User: The target is a eukaryotic guanylate kinase: MDVKAESLIPIIITGPSGVGKGTLIDRLRKEFDGSFGHIVSHTTRKPRDGEAHGVHYYFTDIPTMTKEIENGDFIEHANVHGNFYGTSKRALQEVAEKGKICILDIDVQGCESVKKAAIPCKYIFISPPTFETLEKRLIGRGTETEQSLKKRLETAKKEMEYRDMPGFFDHVIVNNVLDVAYDELKQIILPYINYQKSISK

The starting minibinder is: MVISEAEAERIRRLIRKYAKRHGADERVLLELLRHVLEGDQALYAFFAFLIYIRVSAKSPAKLSPEDKELYRLRFELGQRMERAAAQ

The two are predicted to dock like this:
């Protein structure tokens, strides 16, 4: 697939909690304002003050979303404290059809679901330099309970096993120095930005 | 190209109608189609996925005849691409 053709498929960005993935994505969206779509998730929780249907979430109910899950309408879904959250196939379609760059911020289980759905995507993993570096960063913050820290580290270990699976990710970006990691991410995304602009002329 | 120019122009017209009906960006969809007609298998899969989602998400009564034709033609296009790749 040539670089232009590859620049039309969605991008998945994943990585362990605390690795700086959100900071990298936010910086990218700010630098290239207007180039990226927002993929609106479904949820069964009630809207909070200031949230609007079709903007922050597609708000629905458990019976409806359960049926939609059974019908195969979701790329990935999870139950979080008694409420479902999920990324629908239609939400991806709507961003892609409007010519915006699709970034999917999903976990490695979601990556497996997207691969099983045979949706072509570019897979990017944001990695700490070592597991020990991530551990030290999380401990050094001092904001976690001992129990929650243990759980986050267990999850991160499993996620790094996926990182090491041959062929699972197209790119692994090591976030040791934020500006360097950002430049690497930006170089992967620039073909998408440039191609999007050439189509819009 | 994996299909004739007459067939390609028919699909382009269906794409333009699809884009107008659904509020999609026809320029992006036509660029996807261009790569597909040049034999790009990954972009065919993505193009077919986008069309399939519309059909699977709606009751058949809500699909226009043009959307139904586009859905059928995307399948035929896939078969031609498979045959061309086997050569």
């Amino acid at each position: 697939m040539d670089v232009k053709a590859e620049s039309l498929i969605p991008i998945i960005i994943t990585g362990p909690s605390g690795v700086g993935k959100g900071t990298l994505i936010d910086r990218l969206r700010k630098e290239f304002d207007g180039s990226f779509g927002h993929i609106v998730s479904h949820t069964t929780r009630k809207p909070r003050d200031g949230e609007a249907h079709g903007v922050h979430y597609y708000f629905t109910d458990i019976p409806t979303m359960t049926k939609e899950i059974e019908n195969g309408d979701f790329i990935e879904h999870a139950n979080v404290h008694g409420n479902f959250y999920g990324t629908s196939k239609r939400a991806l379609q709507e961003v892609a059809e409007k010519g915006k760059i699709c970034i999917l911020d999903i976990d490695v289980q979601g990556c497996e679901s997207v691969k099983k759905a045979a949706i072509p995507c570019k897979y990017i993993f944001i990695s700490p330099p070592t597991f020990e570096t991530l551990e030290k960063r999380l401990i050094g913050r001092g904001t976690e309970t001992e129990q929650s820290l243990k759980k986050r580290l267990e999850t991160a270990k499993k996620e790094m096993e996926y990182r090491d699976m041959p062929g699972f990710f197209d790119h692994v970006i090591v976030n040791n120095v934020l500006d360097v990691a950002y430049d690497e991410l930006k170089q992967i995304i620039l073909p998408y930005i440039n191609y999007q602009k050439s189509i819009s002329k | 190209m994996v299909i004739s120019e007459a067939e390609a122009e028919r699909i382009r017209r269906l794409i333009r109608k699809y884009a107008k009906r659904h509020g999609a960006d026809e320029r992006v969809l036509l660029e996807l189609l261009r790569h597909v007609l040049e034999g790009d298998q990954a972009l065919y899969a993505f193009f077919a996925f986008l069309i399939y989602i519309r059909v699977s998400a709606k009751s058949p009564a809500k699909l226009s005849p043009e959307d139904k034709e586009l859905y059928r033609l995307r399948f035929e296009l896939g078969q031609r691409m498979e045959r061309a790749a086997a050569q």

Expert: All structures and effects on binding described here are computed predictions, not laboratory measurements.

User: What does L50F do in the binder's third helix?

Expert: L50F is predicted to impair binding severely. The leucine lies against target Q93 and A96, and its backbone forms a hydrogen bond to Q93. The mutant cannot be placed reliably on the target, so its contacts are unknown, but an aromatic ring may be too bulky to fit between these helices.

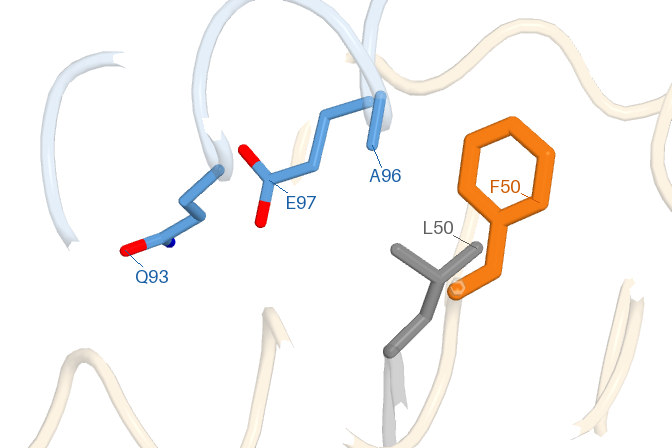
L50F beside target Q93, A96 and E97, with the old side chain in gray, the new one in orange and target residues in blue. Here and below, any dashes link polar atoms that lie close in one sampled model; the discussion ignores those that don't recur across predictions.

User: What about R27E, in the second helix?

Expert: The R27E mutant is expected to be a weaker binder. The arginine touches target S200 and donates a hydrogen bond to its backbone. A glutamate side chain cannot donate that bond, which may be part of why no dependable binding arrangement emerges.

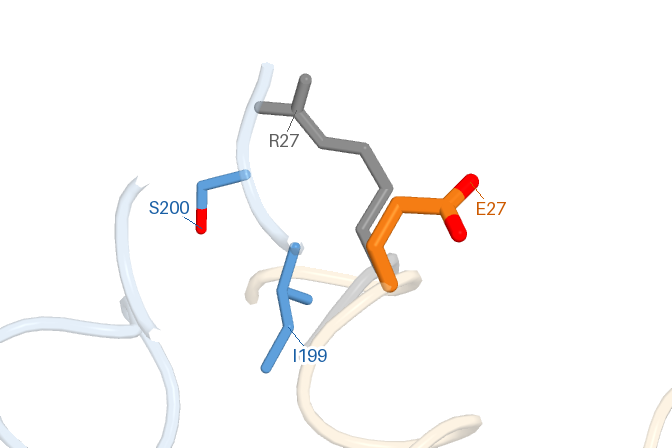
R27E with target I199 and S200.

User: How does F49N fare?

Expert: With F49N, the modelled interaction gets much weaker. From the binder's third helix, the phenylalanine presses against target K89, L92 and I119. The mutant's placement is uncertain, but a small, polar asparagine probably cannot cover the nonpolar surface that those side chains offer.

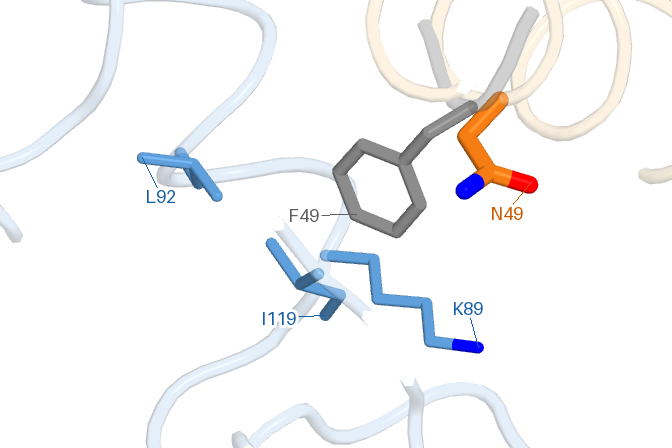
F49N with target K89, L92 and I119.

User: And F46L, one turn earlier in that helix?

Expert: F46L is computed to be strongly unfavorable. The ring nestles among target P10, A96 and P120, bridging two loops and a helix. Leucine is still hydrophobic, yet the mutant has no well-defined position on the target. Proline stacks well against aromatic rings, so the loss of that flat face may matter.

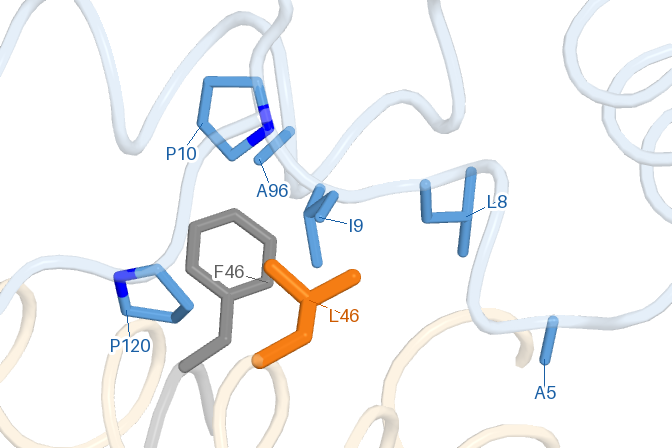
F46L among target L8, I9, P10, A96 and P120.

User: What happens with F46I?

Expert: F46I is also predicted to weaken binding greatly. No trustworthy complex shows what becomes of the contacts with target P10, A96 and P120. Taken together, the two mutants suggest that this site depends on the size and shape of phenylalanine as well as its hydrophobicity.

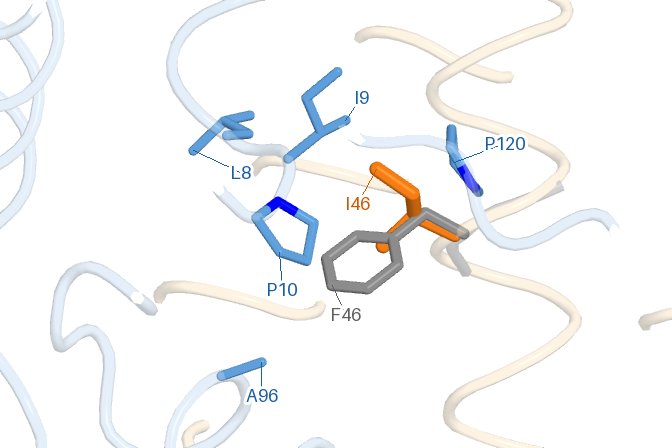
F46I laid onto the parent's pose, near target L8, P10, A96 and P120.

User: What does H35V do?

Expert: H35V is predicted to impair binding. This histidine in the binder's second helix rests on target K4 and A5 and forms a hydrogen bond with Y195. Valine is shorter and has no polar side-chain atoms, so lost reach or lost bonding could be responsible, though the mutant's contacts are unresolved. The starting design remains the parent sequence.

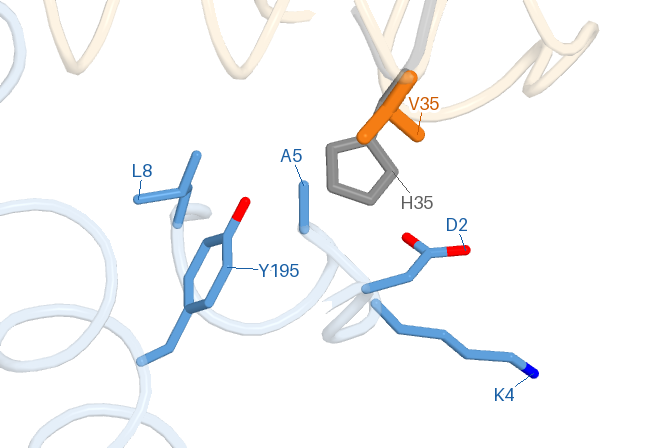
H35V near target K4, A5 and Y195.

User: How about E31W, on the same helix?

Expert: The E31W mutant is expected to be a far weaker binder. The glutamate lies along target Y195 and I199 and is hydrogen-bonded to the tyrosine. With tryptophan the binder finds no convincing position, perhaps because the large indole crowds this part of the target.

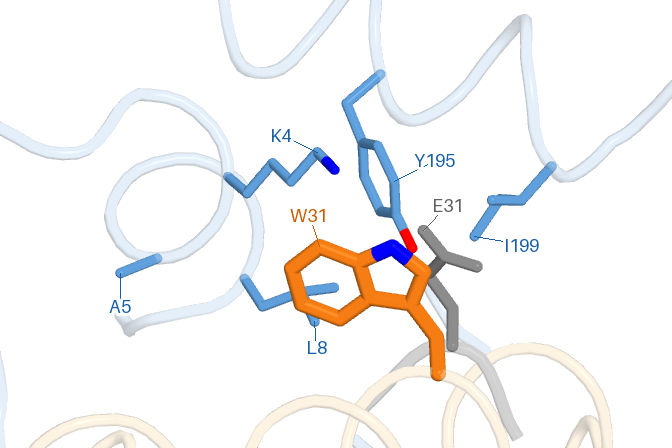
E31W near target L8, Y195 and I199.

User: What is the effect of D25N, in the loop between the binder's first two helices?

Expert: D25N is predicted to improve binding. Like the aspartate, the asparagine makes a backbone-to-backbone hydrogen bond with target E97 and touches K98, and it adds a hydrogen bond to the backbone of target S200. An amide can donate a hydrogen bond where a carboxylate cannot, which plausibly explains the gain.

Nearby, binder R27 shifts from target S200 to I199, binder V28 reaches target S200, and binder E31 meets target L8, while binder H35 loses its bond to target Y195. D25N joins the parent sequence.

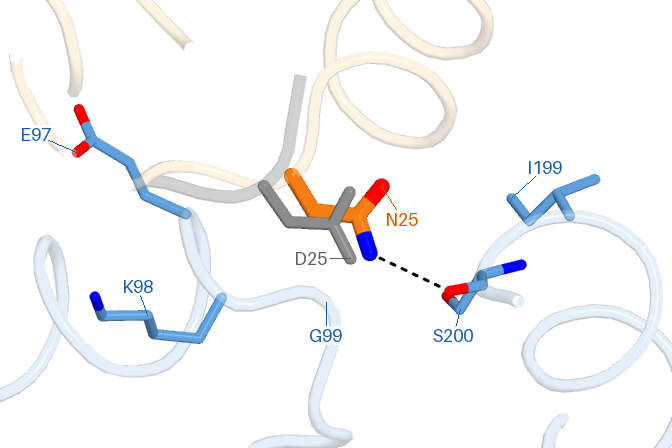
D25N with target E97, K98, G99 and S200.

User: On that parent sequence, what does R27K do?

Expert: R27K leaves predicted binding about the same. The arginine now touches target I199 and bonds to its backbone. Lysine instead touches target S200 and bonds to the backbones of S200 and K201, while binder V28 loses contact with S200. Considered alongside R27E, this suggests that either long, positive hydrogen-bond donor can serve here. The parent sequence keeps arginine.

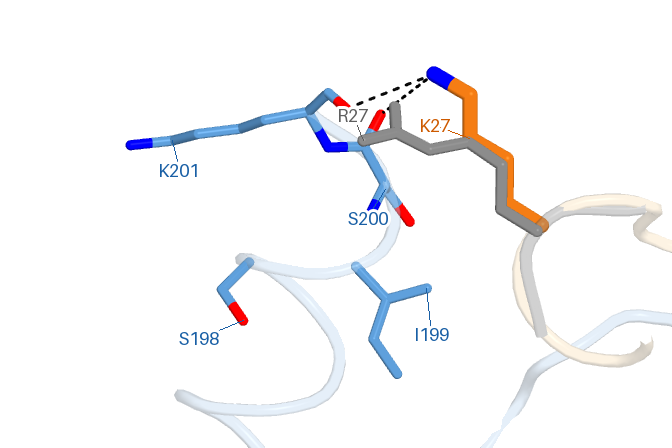
R27K with target I199, S200 and K201.

User: And L29K?

Expert: The modelled interaction gets far weaker with L29K. This second-helix leucine only grazes target E97, and the mutant cannot be positioned with confidence, so direct contacts do not explain the result. The leucine may help hold the binder's own helices together, a job poorly suited to a charged side chain.

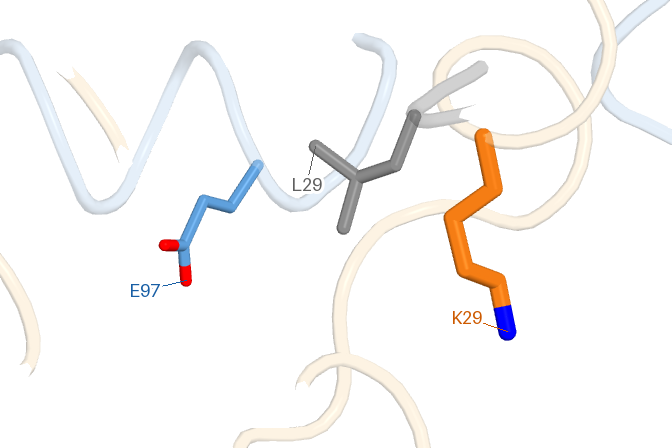
L29K laid onto the parent's pose, with target E97.

User: What comes of E31L?

Expert: E31L is computed to be unfavorable. Leucine retains the glutamate's contacts with target L8 and Y195, but gives up the contact with I199 and the hydrogen bond to Y195. Those losses may account for the decline, although other contacts shift too: binder F46 separates from target I119, for example, while binder L43 meets target L8.

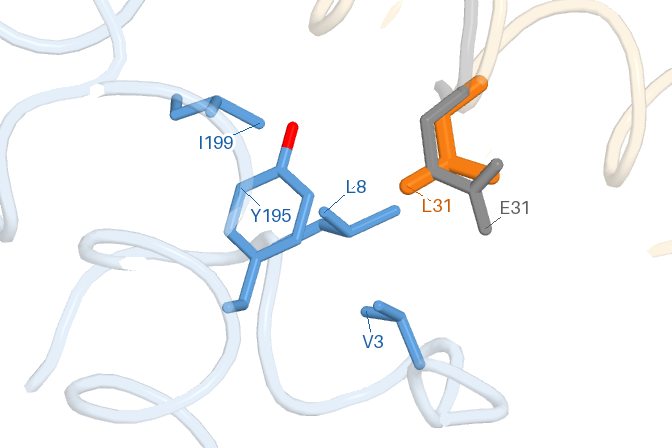
E31L with target V3, L8, Y195 and I199.

User: How does L29V compare with the parent sequence?

Expert: L29V is predicted to weaken binding. Valine, like leucine, hardly reaches target E97, so the effect seems indirect. Binder V28, E31 and A42 lose their respective contacts with target S200, L8 and P120, even as other interactions form, including the bond from binder H35 to target Y195. Both mutations at position 29 fit the idea that leucine supports the binder's shape, and it stays.

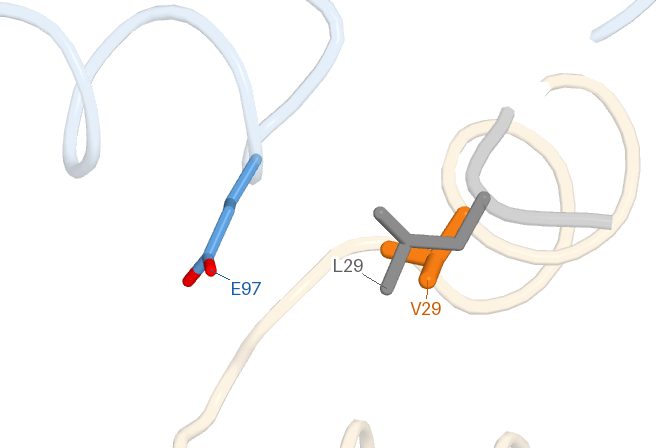
L29V with target E97.

User: What about L50I?

Expert: The L50I mutant is expected to be a stronger binder. In the parent sequence, leucine sits against target Q93 and A96. Isoleucine sits against A96 and E97, with a hydrogen bond from its backbone to Q93. Target Q93 also gains a hydrogen bond from binder Y18 and a contact with binder F49, while binder V28 leaves target S200.

Given the L50F result, the site seems to suit a medium-sized aliphatic side chain, with branching near the backbone perhaps giving a better fit. L50I is carried forward with D25N.

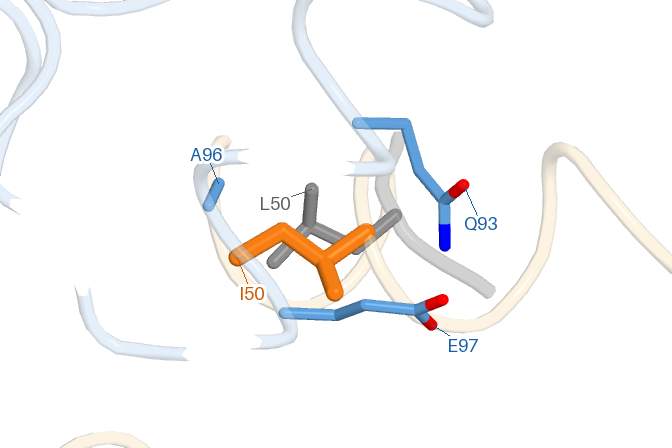
L50I with target Q93, A96 and E97.

User: What does E31K do?

Expert: E31K is predicted to impair binding sharply. The glutamate contacts target Y195 and I199 and bonds to Y195, whereas the lysine mutant has no reliable bound arrangement. Positive charge may be unwelcome near target K4 or the binder's own R27 and R34. Since tryptophan and leucine also fare poorly, glutamate's shape and polarity probably count too.

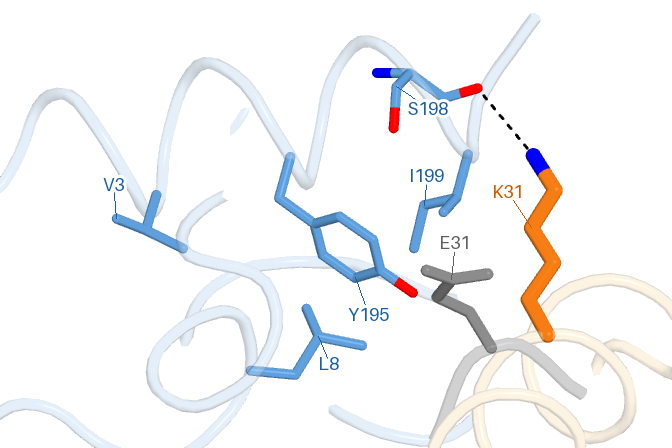
E31K near target L8, Y195, S198 and I199.

User: And L43A, in the third helix?

Expert: With L43A, the modelled interaction gets stronger. Leucine leans on target A5 and L8, while alanine only brushes A5. New contacts appear on the binder's second helix: R27 bonds through its backbone to target Y195 and also bonds to the backbone of target S198, and binder V28 meets Y195.

In exchange, binder E31 loses its hydrogen bond to Y195, and binder N25 and I50 lose touch with target G99 and E97, respectively. A smaller side chain may let the binder settle more comfortably overall. L43A enters the parent sequence.

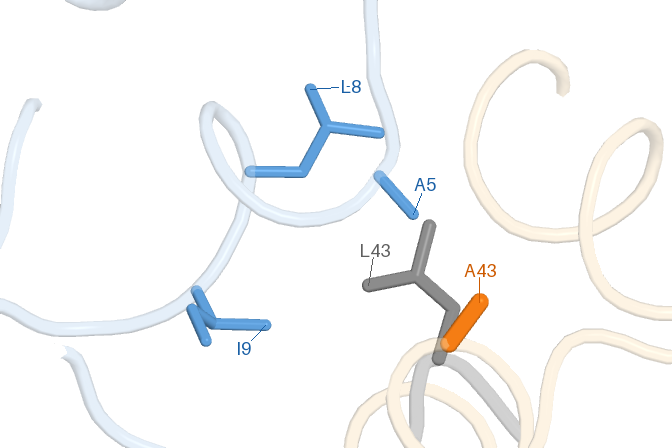
L43A with target A5, L8 and I9.

User: What is the outcome of R54N?

Expert: R54N is computed to be highly unfavorable. This third-helix arginine forms a salt bridge with target E97, although it also lies near the positive charge of target R90. The mutant's placement is unclear, but a short, neutral asparagine cannot make that bridge, which probably outweighs any relief from repulsion.

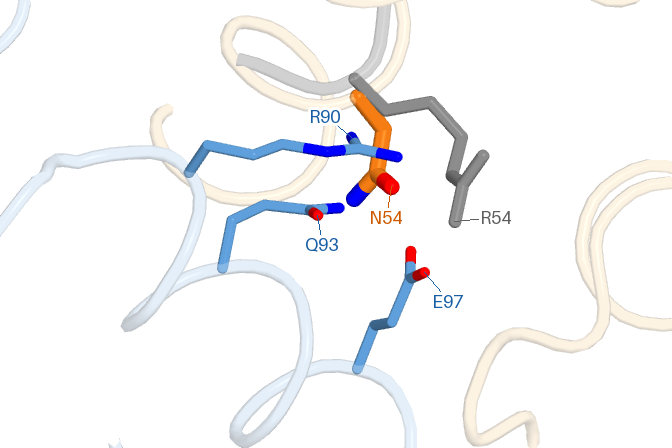
R54N laid onto the parent's pose, with target R90, Q93 and E97.

User: How about H22N, in the first helix?

Expert: H22N is predicted to strengthen binding. The histidine only skims target E97 and K98, and the asparagine has no consistent target contact, so local interactions offer no clear explanation. Elsewhere, binder I50 regains target E97 and binder A57 meets target R90. Binder Y18 loses its hydrogen bonds to target Q93 and E97, and binder V28 leaves target Y195. H22N is kept in the parent sequence.

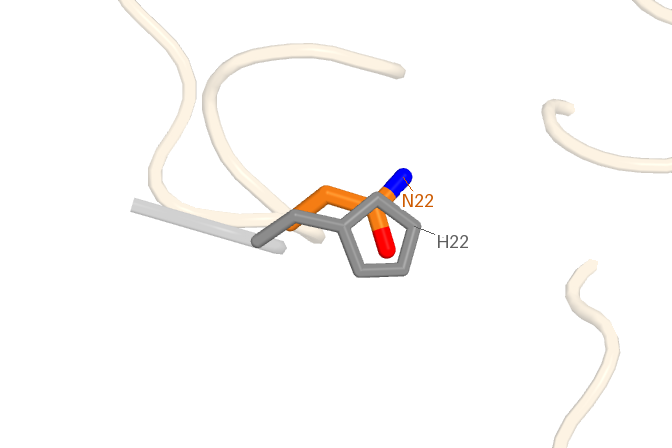
H22N, with no target residue close enough to be drawn.

User: What happens with F49I?

Expert: The F49I mutant is expected to be a much weaker binder. Phenylalanine spans target K89, L92, Q93 and I119, whereas isoleucine reaches only I119. Next to it, binder I50 comes to rest on target Q93 but loses its backbone hydrogen bond there and its contact with target A96. As with F49N, the likely cause is the loss of a ring broad enough to cover this patch.

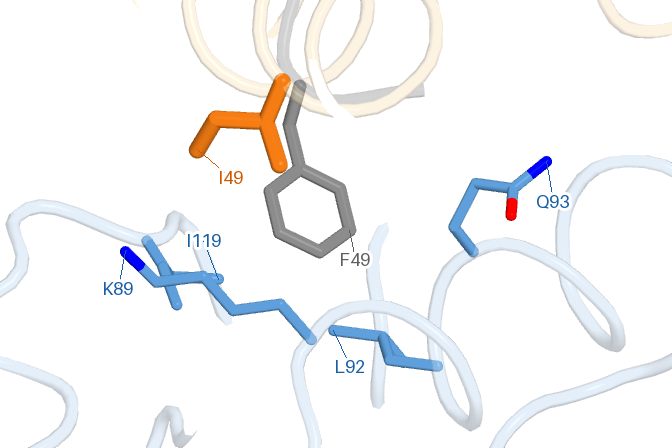
F49I with target K89, L92, Q93 and I119.

User: Which design is best overall?

Expert: The best carries H22N, D25N, L43A and L50I. It is expected to be a far stronger binder than the start, and its interface is predicted with confidence.

Its sequence is: MVISEAEAERIRRLIRKYAKRNGANERVLLELLRHVLEGDQAAYAFFAFIIYIRVSAKSPAKLSPEDKELYRLRFELGQRMERAAAQ

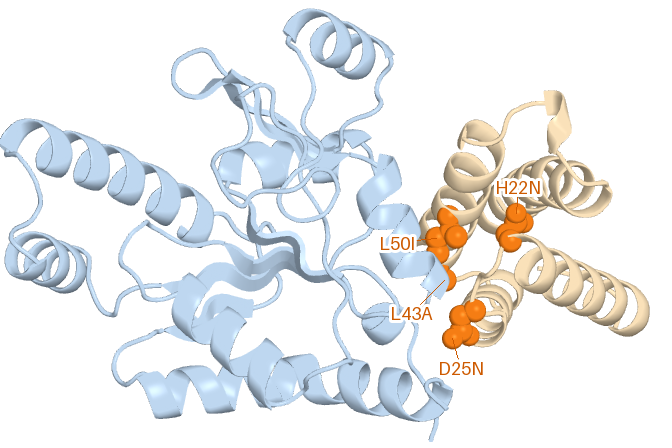
The final complex, with the target in pale blue, the binder in pale orange and the side chains changed by H22N, D25N, L43A and L50I as orange spheres.

User: What does this target want from a binder?

Expert: The predictions favor a hydrophobic face on the binder's third helix, set against the target helix running through K89 to E97 and the neighboring loops. Phenylalanine is preferred at binder position 46, against target L8, I9, P10, A96 and P120, and at 49, across target K89, L92, Q93 and I119. Isoleucine suits binder position 50, and binder I53 and A57 extend the face toward target R90. A small alanine is favored at 43.

Around that face, the predictions favor arginine at binder position 54 for a salt bridge with target E97, asparagine at 25 beside target E97 and K98, and arginine or lysine at 27 to bond with the backbone near the target's C-terminus. They also prefer glutamate at binder position 31 against target Y195, and histidine at 35 against target K4 and A5. Binder N22 and L29 appear to help indirectly.

The changes to avoid, according to the predictions, are aliphatic replacements for either phenylalanine, a small polar residue at 49, a bulky ring at 31 or 50, charge reversal at 27 or 31, and loss of the salt bridge at 54. Leucine at 31, valine at 35, and lysine or valine at 29 are also computed to be unfavorable.